Substitutions in a nanobody designed against a bacterial VOC domain-containing protein

The starting design was a 112-residue nanobody modelled against a bacterial VOC domain-containing protein. Nothing was measured experimentally: all structures and binding effects are computational predictions.

Target sequence: MPRRVALVSLLVADYDEAIAFYVGKLGFSLVEDTDMGHGKRWVVVSPGGDGTQFLLARAVGEQAEAIGRQGGGRVWLFLHTDDFAGDHARMSQAGVRFLEEPRHEAYGTVVVFEDLSGNRWDLMQPKA

Starting nanobody: EVQLVESGGGLVQAGGSLRLSCVASGIDVSKSQLAWYRQPPGNERDWVATIVKKYTIYADSVKGRFTVSRDNAKNTLYLQMNSLEPEDTATYYCWDQKNQIWGQGTLVTVSS

Backbone model:
Amino acid sequence: MPRRVALVSLLVADYDEAIAFYVGKLGFSLVEDTDMGHGKRWVVVSPGGDGTQFLLARAVGEQAEAIGRQGGGRVWLFLHTDDFAGDHARMSQAGVRFLEEPRHEAYGTVVVFEDLSGNRWDLMQPKA
Amino acid sequence: EVQLVESGGGLVQAGGSLRLSCVASGIDVSKSQLAWYRQPPGNERDWVATIVKKYTIYADSVKGRFTVSRDNAKNTLYLQMNSLEPEDTATYYCWDQKNQIWGQGTLVTVSS
Repeated sequence: MPRRVALVSLLVADYDEAIAFYVGKLGFSLVEDTDMGHGKRWVVVSPGGDGTQFLLARAVGEQAEAIGRQGGGRVWLFLHTDDFAGDHARMSQAGVRFLEEPRHEAYGTVVVFEDLSGNRWDLMQPKA
Repeated sequence: EVQLVESGGGLVQAGGSLRLSCVASGIDVSKSQLAWYRQPPGNERDWVATIVKKYTIYADSVKGRFTVSRDNAKNTLYLQMNSLEPEDTATYYCWDQKNQIWGQGTLVTVSS
């Protein structure tokens, strides 16, 4: 049985702000939101498909310093799409911060955006 | 096959109210993640509200004025729009997250 990375934790300041961003602005599915007691929630979102999902983890203590810095200043996460123009337009309209104009490279169309915390992602449509 | 059909749009004066409907077929509204989007003239679709499980989530621009709800017996999603302003003028679409399916839209025009 092959191993897979099931979840990546996204450190966030507030669960509900993060849900509004990922579910509302990015259109991700809300897979789970379970009360774990003591103010902790197990919140999972997915871009869709069968790939890796994201745990929205409220940062506690020293973890707060890592909010927005999980990629160390590099593009950290790579979001593939089969509708780059549509996703780019809808995300821009929703106020998602894009750090450049879209680039048309040999490998596909790509643009860097920031999530609500400041981590950098590629939105990418690979070339067929 | 999944189909979403919006209705209830029209002309309304600023400060007024309007309720939009989205009748679904091919999915169970009670178990779906559904959203309302709106497309102002000359712009792209802008997220308005999402309903999933027992939660409702709203864009800041409509929070407190708009309410999303479901009628599971009619397999219908609603958007109650109160305190309408001219900037709410748009074609309103419902969207099914799982299947990535849009309705045809219903036009709302808010006059000053």

Numbering is sequential along each chain, with no antibody scheme applied. The nanobody's Gln33, in CDR1, hydrogen-bonded to the backbone of target Phe28 and Leu30. From CDR2, Val52 and Tyr55 lay against a target strand and Ile57 against the neighboring helix. Trp95 and Gln97 of CDR3 met the target around Gly27, while framework residues reached target Gly24 and a second helix carrying Ala89, Arg90 and Gln93. Each design was made from the current lead, initially this one, and compared with it.

The first design changed threonine 50 to valine and tyrosine 55 to phenylalanine, both in CDR2. Thr50 had grazed target Val23 and Gly24, and Tyr55 had rested on target Leu30 and Asp33. In terms of predicted binding, the pair was a large step backward. No reliable pose emerged. Each substitution removed a hydroxyl, but either could have been responsible.

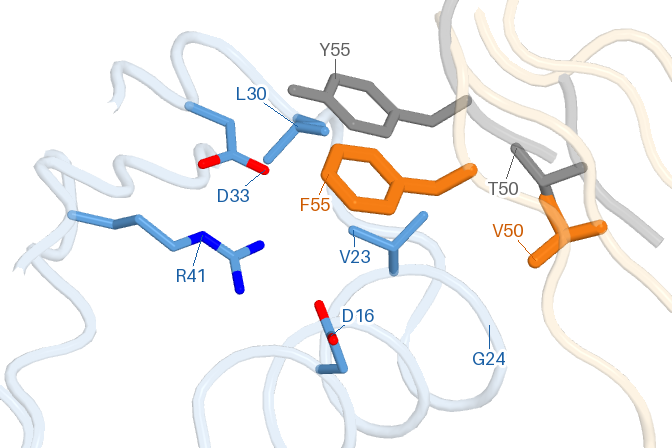
Threonine 50 to valine and tyrosine 55 to phenylalanine near target Val23, Gly24, Leu30 and Asp33, with old side chains gray, new ones orange and target residues blue. The close-ups each come from a single predicted structure, whose polar contacts are dashed; some don't hold up in repeat predictions, and the text doesn't count them.

Next came isoleucine 57 to proline, where the isoleucine had packed against target Ala20 and Val23. Scoring suggested poorer binding. The nanobody shifted, putting Pro57 against target Ile19 and Leu30. Its Tyr37, Trp47 and Thr50 gained contacts along that first helix, while Glu44 and Asp46 lost theirs on the second. Proline's short ring probably could not fill the isoleucine's place.

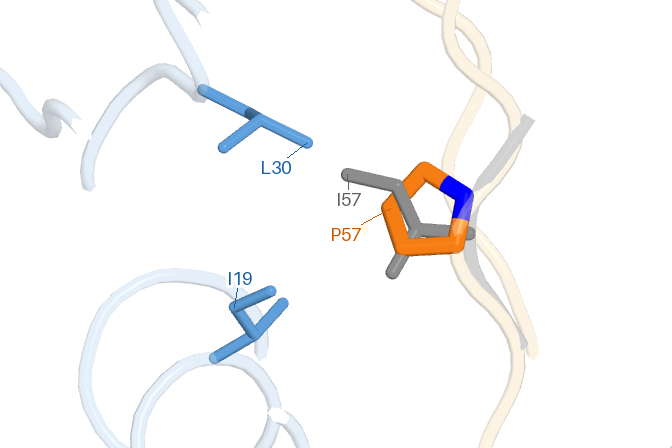
Isoleucine 57 to proline beside target Ile19 and Leu30, with the old binder laid onto the new pose.

Tyrosine 55 to arginine replaced the ring lying on target Leu30 and Asp33. When binding was evaluated, this was predicted to hurt. Arg55 formed a salt bridge with target Asp33, but lost the packing and came close to target Arg41. Repulsion between the arginines may have offset the new attraction.

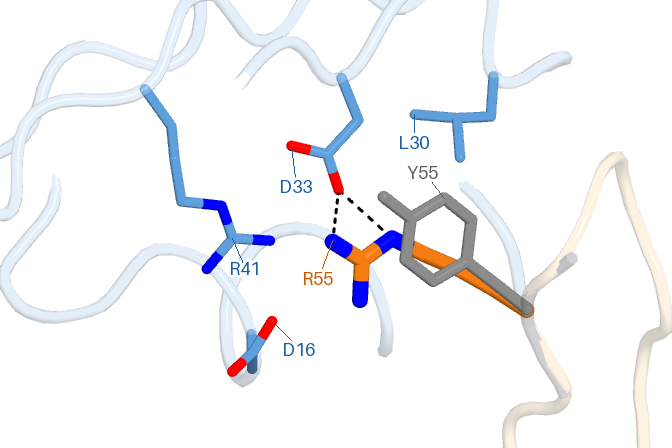
Tyrosine 55 to arginine among target Asp16, Leu30, Asp33 and Arg41.

Threonine 50 to tyrosine was then paired with glutamine 97 to asparagine. Thr50 had only brushed target Val23 and Gly24, whereas Gln97 had hydrogen-bonded to the backbone of target Gly27 and leaned on Ser29. The model estimated that binding was greatly diminished, and it found no convincing pose. Crowding by the tyrosine is plausible, though the shorter amide could also have contributed.

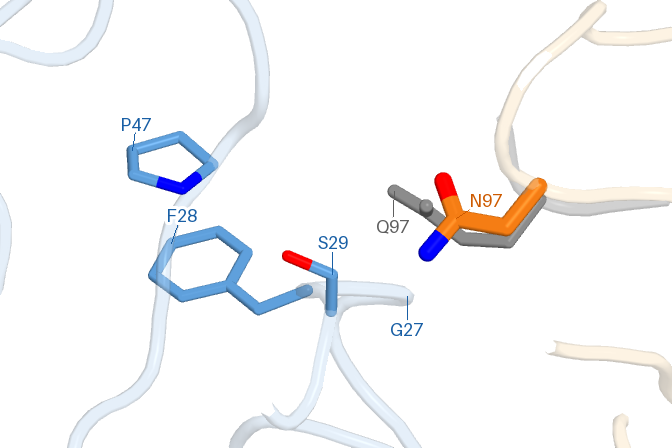
Glutamine 97 to asparagine near target Gly27, Phe28 and Ser29, with the variant laid onto the earlier design's pose.

Valine 52 to tyrosine enlarged a CDR2 side chain that packed on target Leu30. For this variant, predicted affinity declined sharply. The complex could not be modelled with confidence, perhaps because a space suited to valine had no room for a ring.

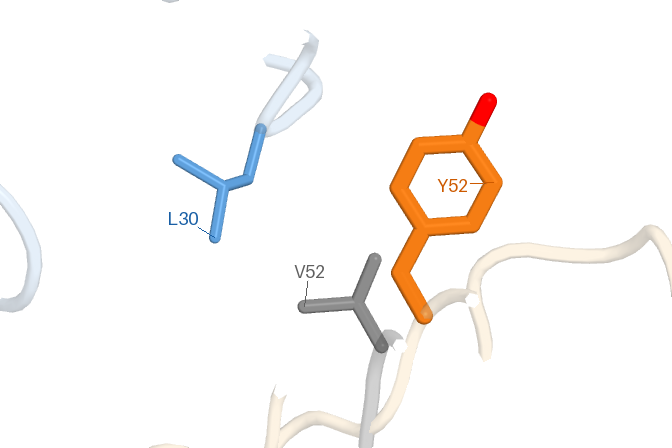
Valine 52 to tyrosine beside target Leu30.

Threonine 50 to proline altered the light contact with target Val23 and Gly24. In terms of computed binding, it fell far behind the current lead, with no dependable pose. Proline restricts the backbone and lacks an amide hydrogen, so it may have disturbed the base of CDR2.

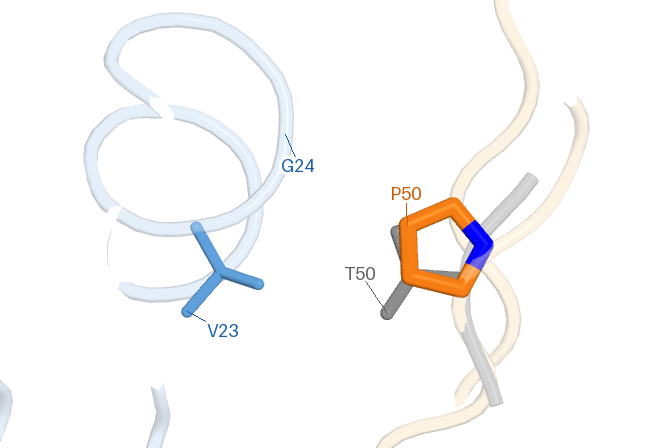
Threonine 50 to proline near target Val23 and Gly24.

Another design combined lysine 53 to arginine with tyrosine 55 to lysine. Lys53, in CDR2, had skimmed target Leu30 and Val31, and Tyr55 had covered target Leu30 and Asp33. Scoring suggested much poorer binding, and the pose was uncertain. Trading the ring for a charge seems the more drastic change, but this design could not separate the two.

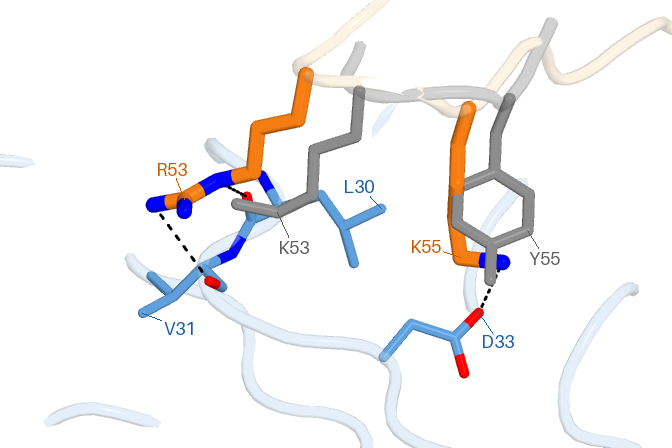
Lysine 53 to arginine and tyrosine 55 to lysine near target Leu30, Val31 and Asp33.

Tyrosine 55 to glutamate put a negative charge in place of the ring on target Leu30 and Asp33. The evaluation predicted that this hurt binding badly. No trustworthy pose was found. The likely costs were lost packing and a carboxylate facing target Asp33.

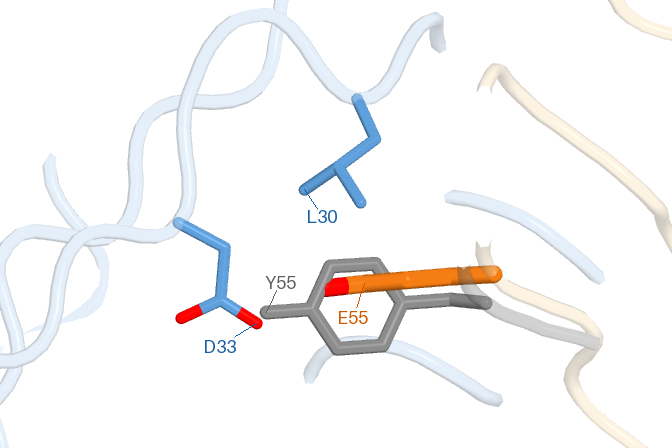
Tyrosine 55 to glutamate near target Leu30 and Asp33.

Isoleucine 57 to leucine moved the branch point of the side chain resting on target Ala20 and Val23. The model estimated that this boosted binding greatly, and it became the current lead. Leu57 kept both partners. The nanobody's Tyr55 gained a hydrogen bond to target Arg41, while Trp95 and Trp102 lost contact with target Gly27 and Arg90, respectively. Branching farther from the backbone may fit the helix better, although the contacts alone do not explain so large a gain.

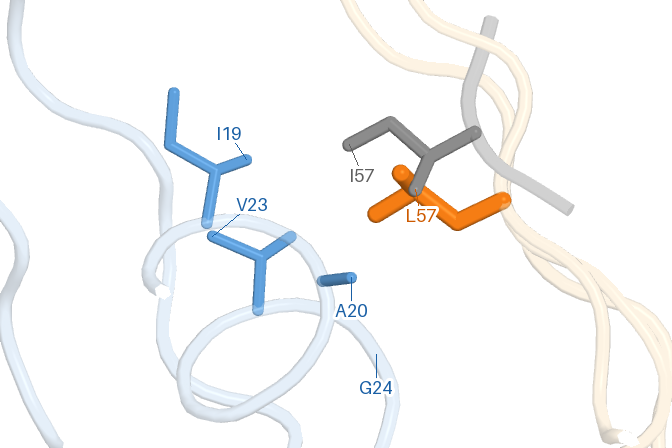
Isoleucine 57 to leucine against target Ile19, Ala20, Val23 and Gly24.

With Leu57 in place, tyrosine 55 to lysine was combined with glutamine 97 to asparagine. In this lead, Tyr55 packed on target Ile19, Leu30 and Asp33 and hydrogen-bonded to Asp33 and Arg41, while Gln97 still met target Gly27 and Ser29. Predicted affinity declined steeply. Lys55 formed salt bridges with target Asp16 and Asp33, but left Leu30 and sat near Arg41. Asn97 hydrogen-bonded to both target Gly27 and Ser29. The lysine looks the likelier culprit, given the earlier arginine result, though it was not isolated here.

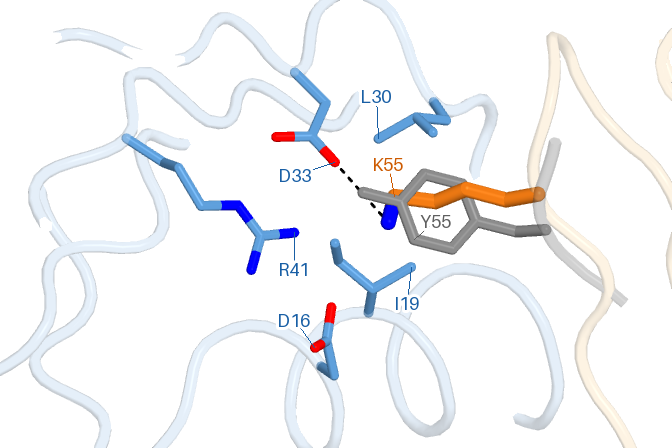
Tyrosine 55 to lysine among target Asp16, Ile19, Leu30, Asp33 and Arg41.

Valine 52 to methionine offered a longer, flexible side chain at the contact with target Leu30. In terms of predicted binding, it was a major step backward and gave no credible pose. Together with the tyrosine result, this suggested that the position has little spare room.

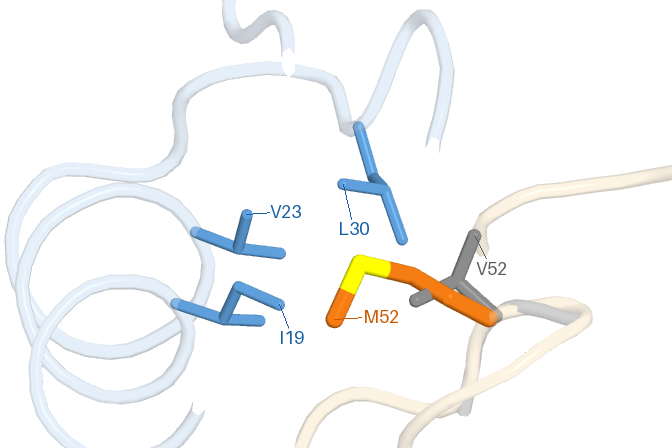
Valine 52 to methionine near target Ile19, Val23 and Leu30, with the variant laid onto the earlier design's pose.

Tyrosine 55 to histidine put a smaller ring where tyrosine had touched target Ile19, Leu30, Asp33 and Arg41. Scoring suggested better binding, making this the current lead. His55 retained the packing on target Leu30 and the hydrogen bond to Asp33, and Leu57 now reached target Ile19. A compact, largely neutral ring can probably engage the aspartate without repelling target Arg41.

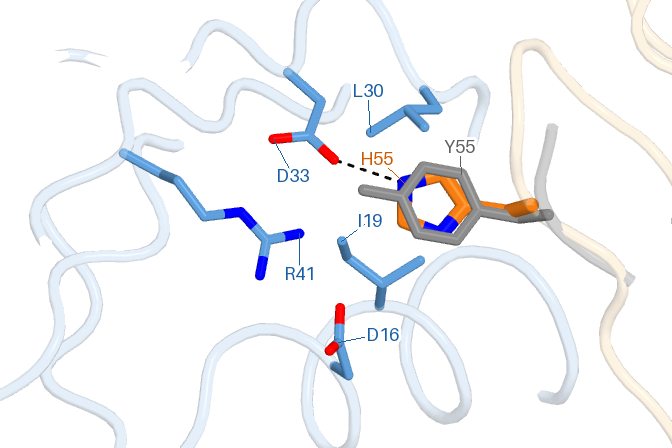
Tyrosine 55 to histidine among target Asp16, Ile19, Leu30, Asp33 and Arg41.

Threonine 56 to glutamate changed a CDR2 residue with no persistent target contact. By the computed evaluation, it neither helped nor hurt binding, and it was not kept. Glu56 also stayed clear of the target, which probably explains the result, although the nanobody's Glu44 and Trp102 picked up contacts with target Gln93 and Arg90.

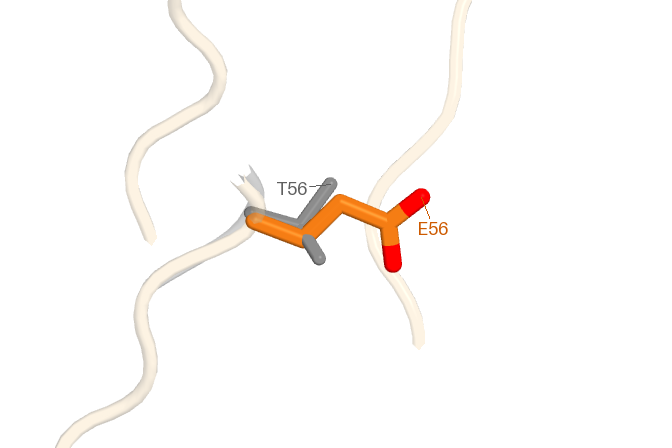
Threonine 56 to glutamate, with no target residue close enough to be drawn.

Lysine 54 to arginine involved another CDR2 residue without a steady partner. The model estimated that binding was essentially unchanged, so the current lead stood. Arg54 formed a salt bridge with target Asp33 but also approached target Arg41, and the two effects may have cancelled.

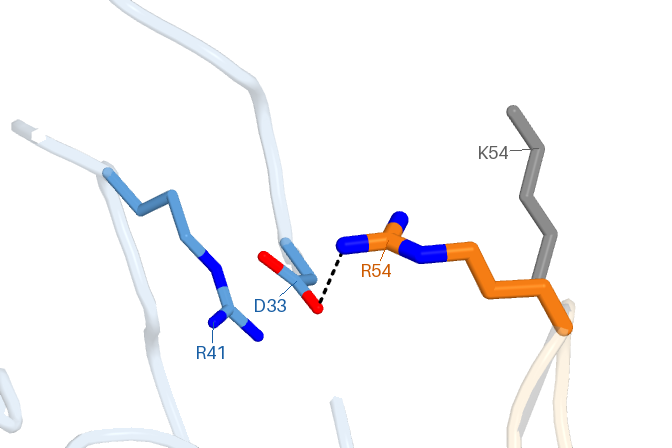
Lysine 54 to arginine near target Asp33 and Arg41.

Lysine 54 to arginine was then combined with glutamine 97 to aspartate. Lys54 had lacked a steady contact, while Gln97 had bonded to the backbone of target Gly27 and packed on Ser29. Predicted affinity improved, and both substitutions entered the current lead. Arg54 again lay by target Asp33 and Arg41, and Asp97 gave up Gly27 for a hydrogen bond to target Ser29. The nanobody's Asp60 gained a salt bridge with target Lys25, and His55 exchanged target Leu30 for Ile19. Since Arg54 alone had been neutral, the gain probably came from Asp97, whose carboxylate suits a serine hydroxyl, though it may have needed Arg54 too.

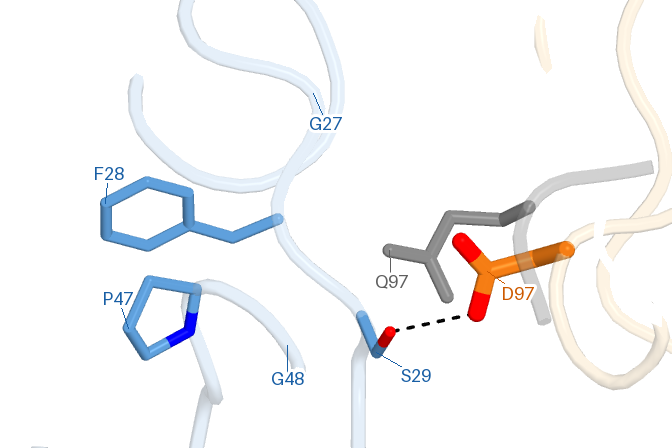
Glutamine 97 to aspartate near target Gly27, Phe28 and Ser29.

Histidine 55 to lysine replaced the ring that now touched target Ile19 and hydrogen-bonded to Asp33. In terms of predicted binding, this was far worse than the current lead, and no clear pose remained. With lysine now tested alone, a flexible positive side chain near target Arg41 looked a poor substitute for the ring.

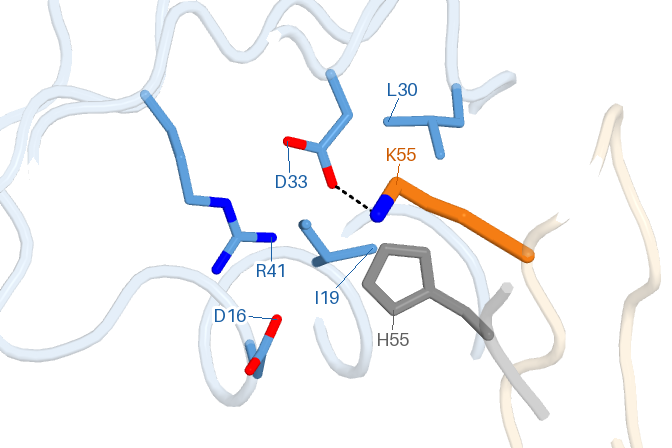
Histidine 55 to lysine among target Asp16, Ile19, Leu30, Asp33 and Arg41.

Leucine 57 to valine shortened the side chain spanning target Ile19, Ala20 and Val23. Scoring suggested far poorer binding. Val57 touched only target Ala20, so it apparently lacked the reach to cover this hydrophobic patch.

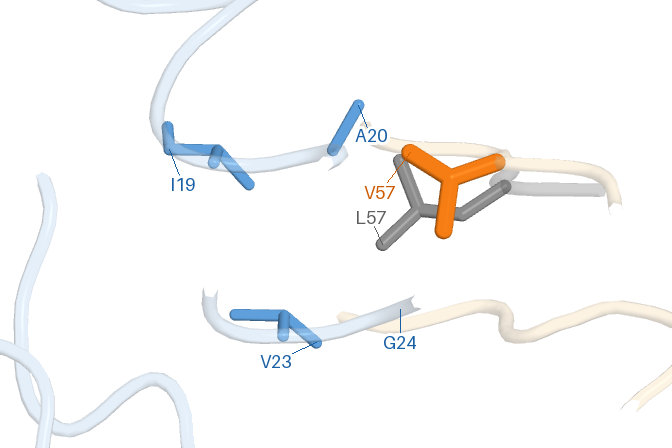
Leucine 57 to valine near target Ile19, Ala20, Val23 and Gly24.

Arginine 54 to aspartate was paired with histidine 55 to lysine. Arg54 had bridged to target Asp33 near Arg41, and His55 had contacted target Ile19 and Asp33. On evaluation, the pair was predicted to hurt binding severely. Asp54 found no stable partner. Lys55 packed on target Ile19 and Leu30 and formed a salt bridge with Asp33, again close to Arg41. The nanobody also lost contacts with target Lys25 and Glu32. A neighboring acid evidently did not rescue the lysine.

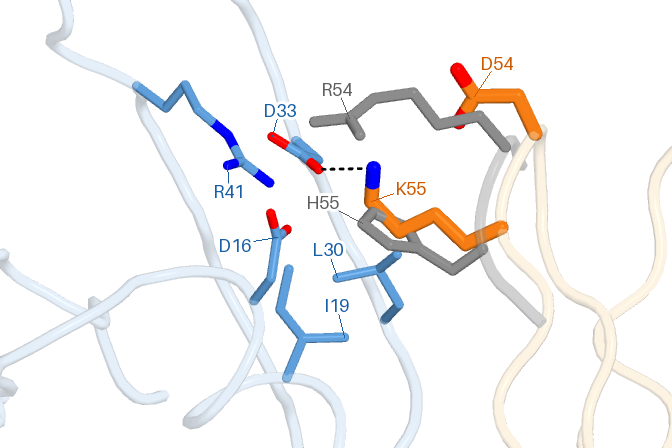
Arginine 54 to aspartate and histidine 55 to lysine near target Ile19, Leu30, Asp33 and Arg41.

The best design overall carried lysine 54 to arginine, tyrosine 55 to histidine, isoleucine 57 to leucine and glutamine 97 to aspartate. It was predicted to bind far better than the starting nanobody, with a confidently modelled interface.

Final nanobody: EVQLVESGGGLVQAGGSLRLSCVASGIDVSKSQLAWYRQPPGNERDWVATIVKRHTLYADSVKGRFTVSRDNAKNTLYLQMNSLEPEDTATYYCWDDKNQIWGQGTLVTVSS

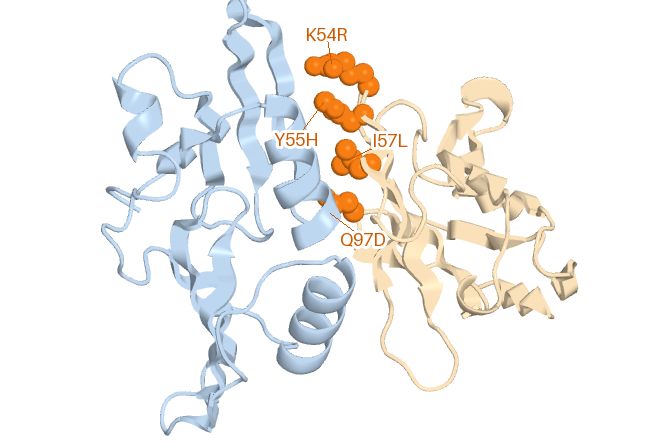
The whole final complex, with the target pale blue, the binder pale orange and the side chains that differ from the start as orange spheres.

For this target, the predictions favor a close fit from CDR2. Binder position 57 wants leucine over target Ile19, Ala20 and Val23, and position 52 a small hydrophobic residue, valine, against target Leu30. Position 55 favors a compact polar ring, histidine, bonding to target Asp33. Aspartate at 97, bonding to target Ser29, was favored alongside Arg54, while the single substitutions at 54 and 56 made little difference. The binder's Gln33 backbone bonds and its framework contacts, including Trp47 on target Gly24 and Lys25 and Asp60 with Lys25, also support the modelled interface, but those residues were never varied.

The predictions argue against shorter side chains at 57, larger ones at 52 and proline at 50 or 57. Thr50 is safest left alone, although its other replacements were only tested in pairs. They also argue against lysine, arginine or glutamate at 55, probably because target Asp33 and Arg41 lie so close together that either charge meets a like one.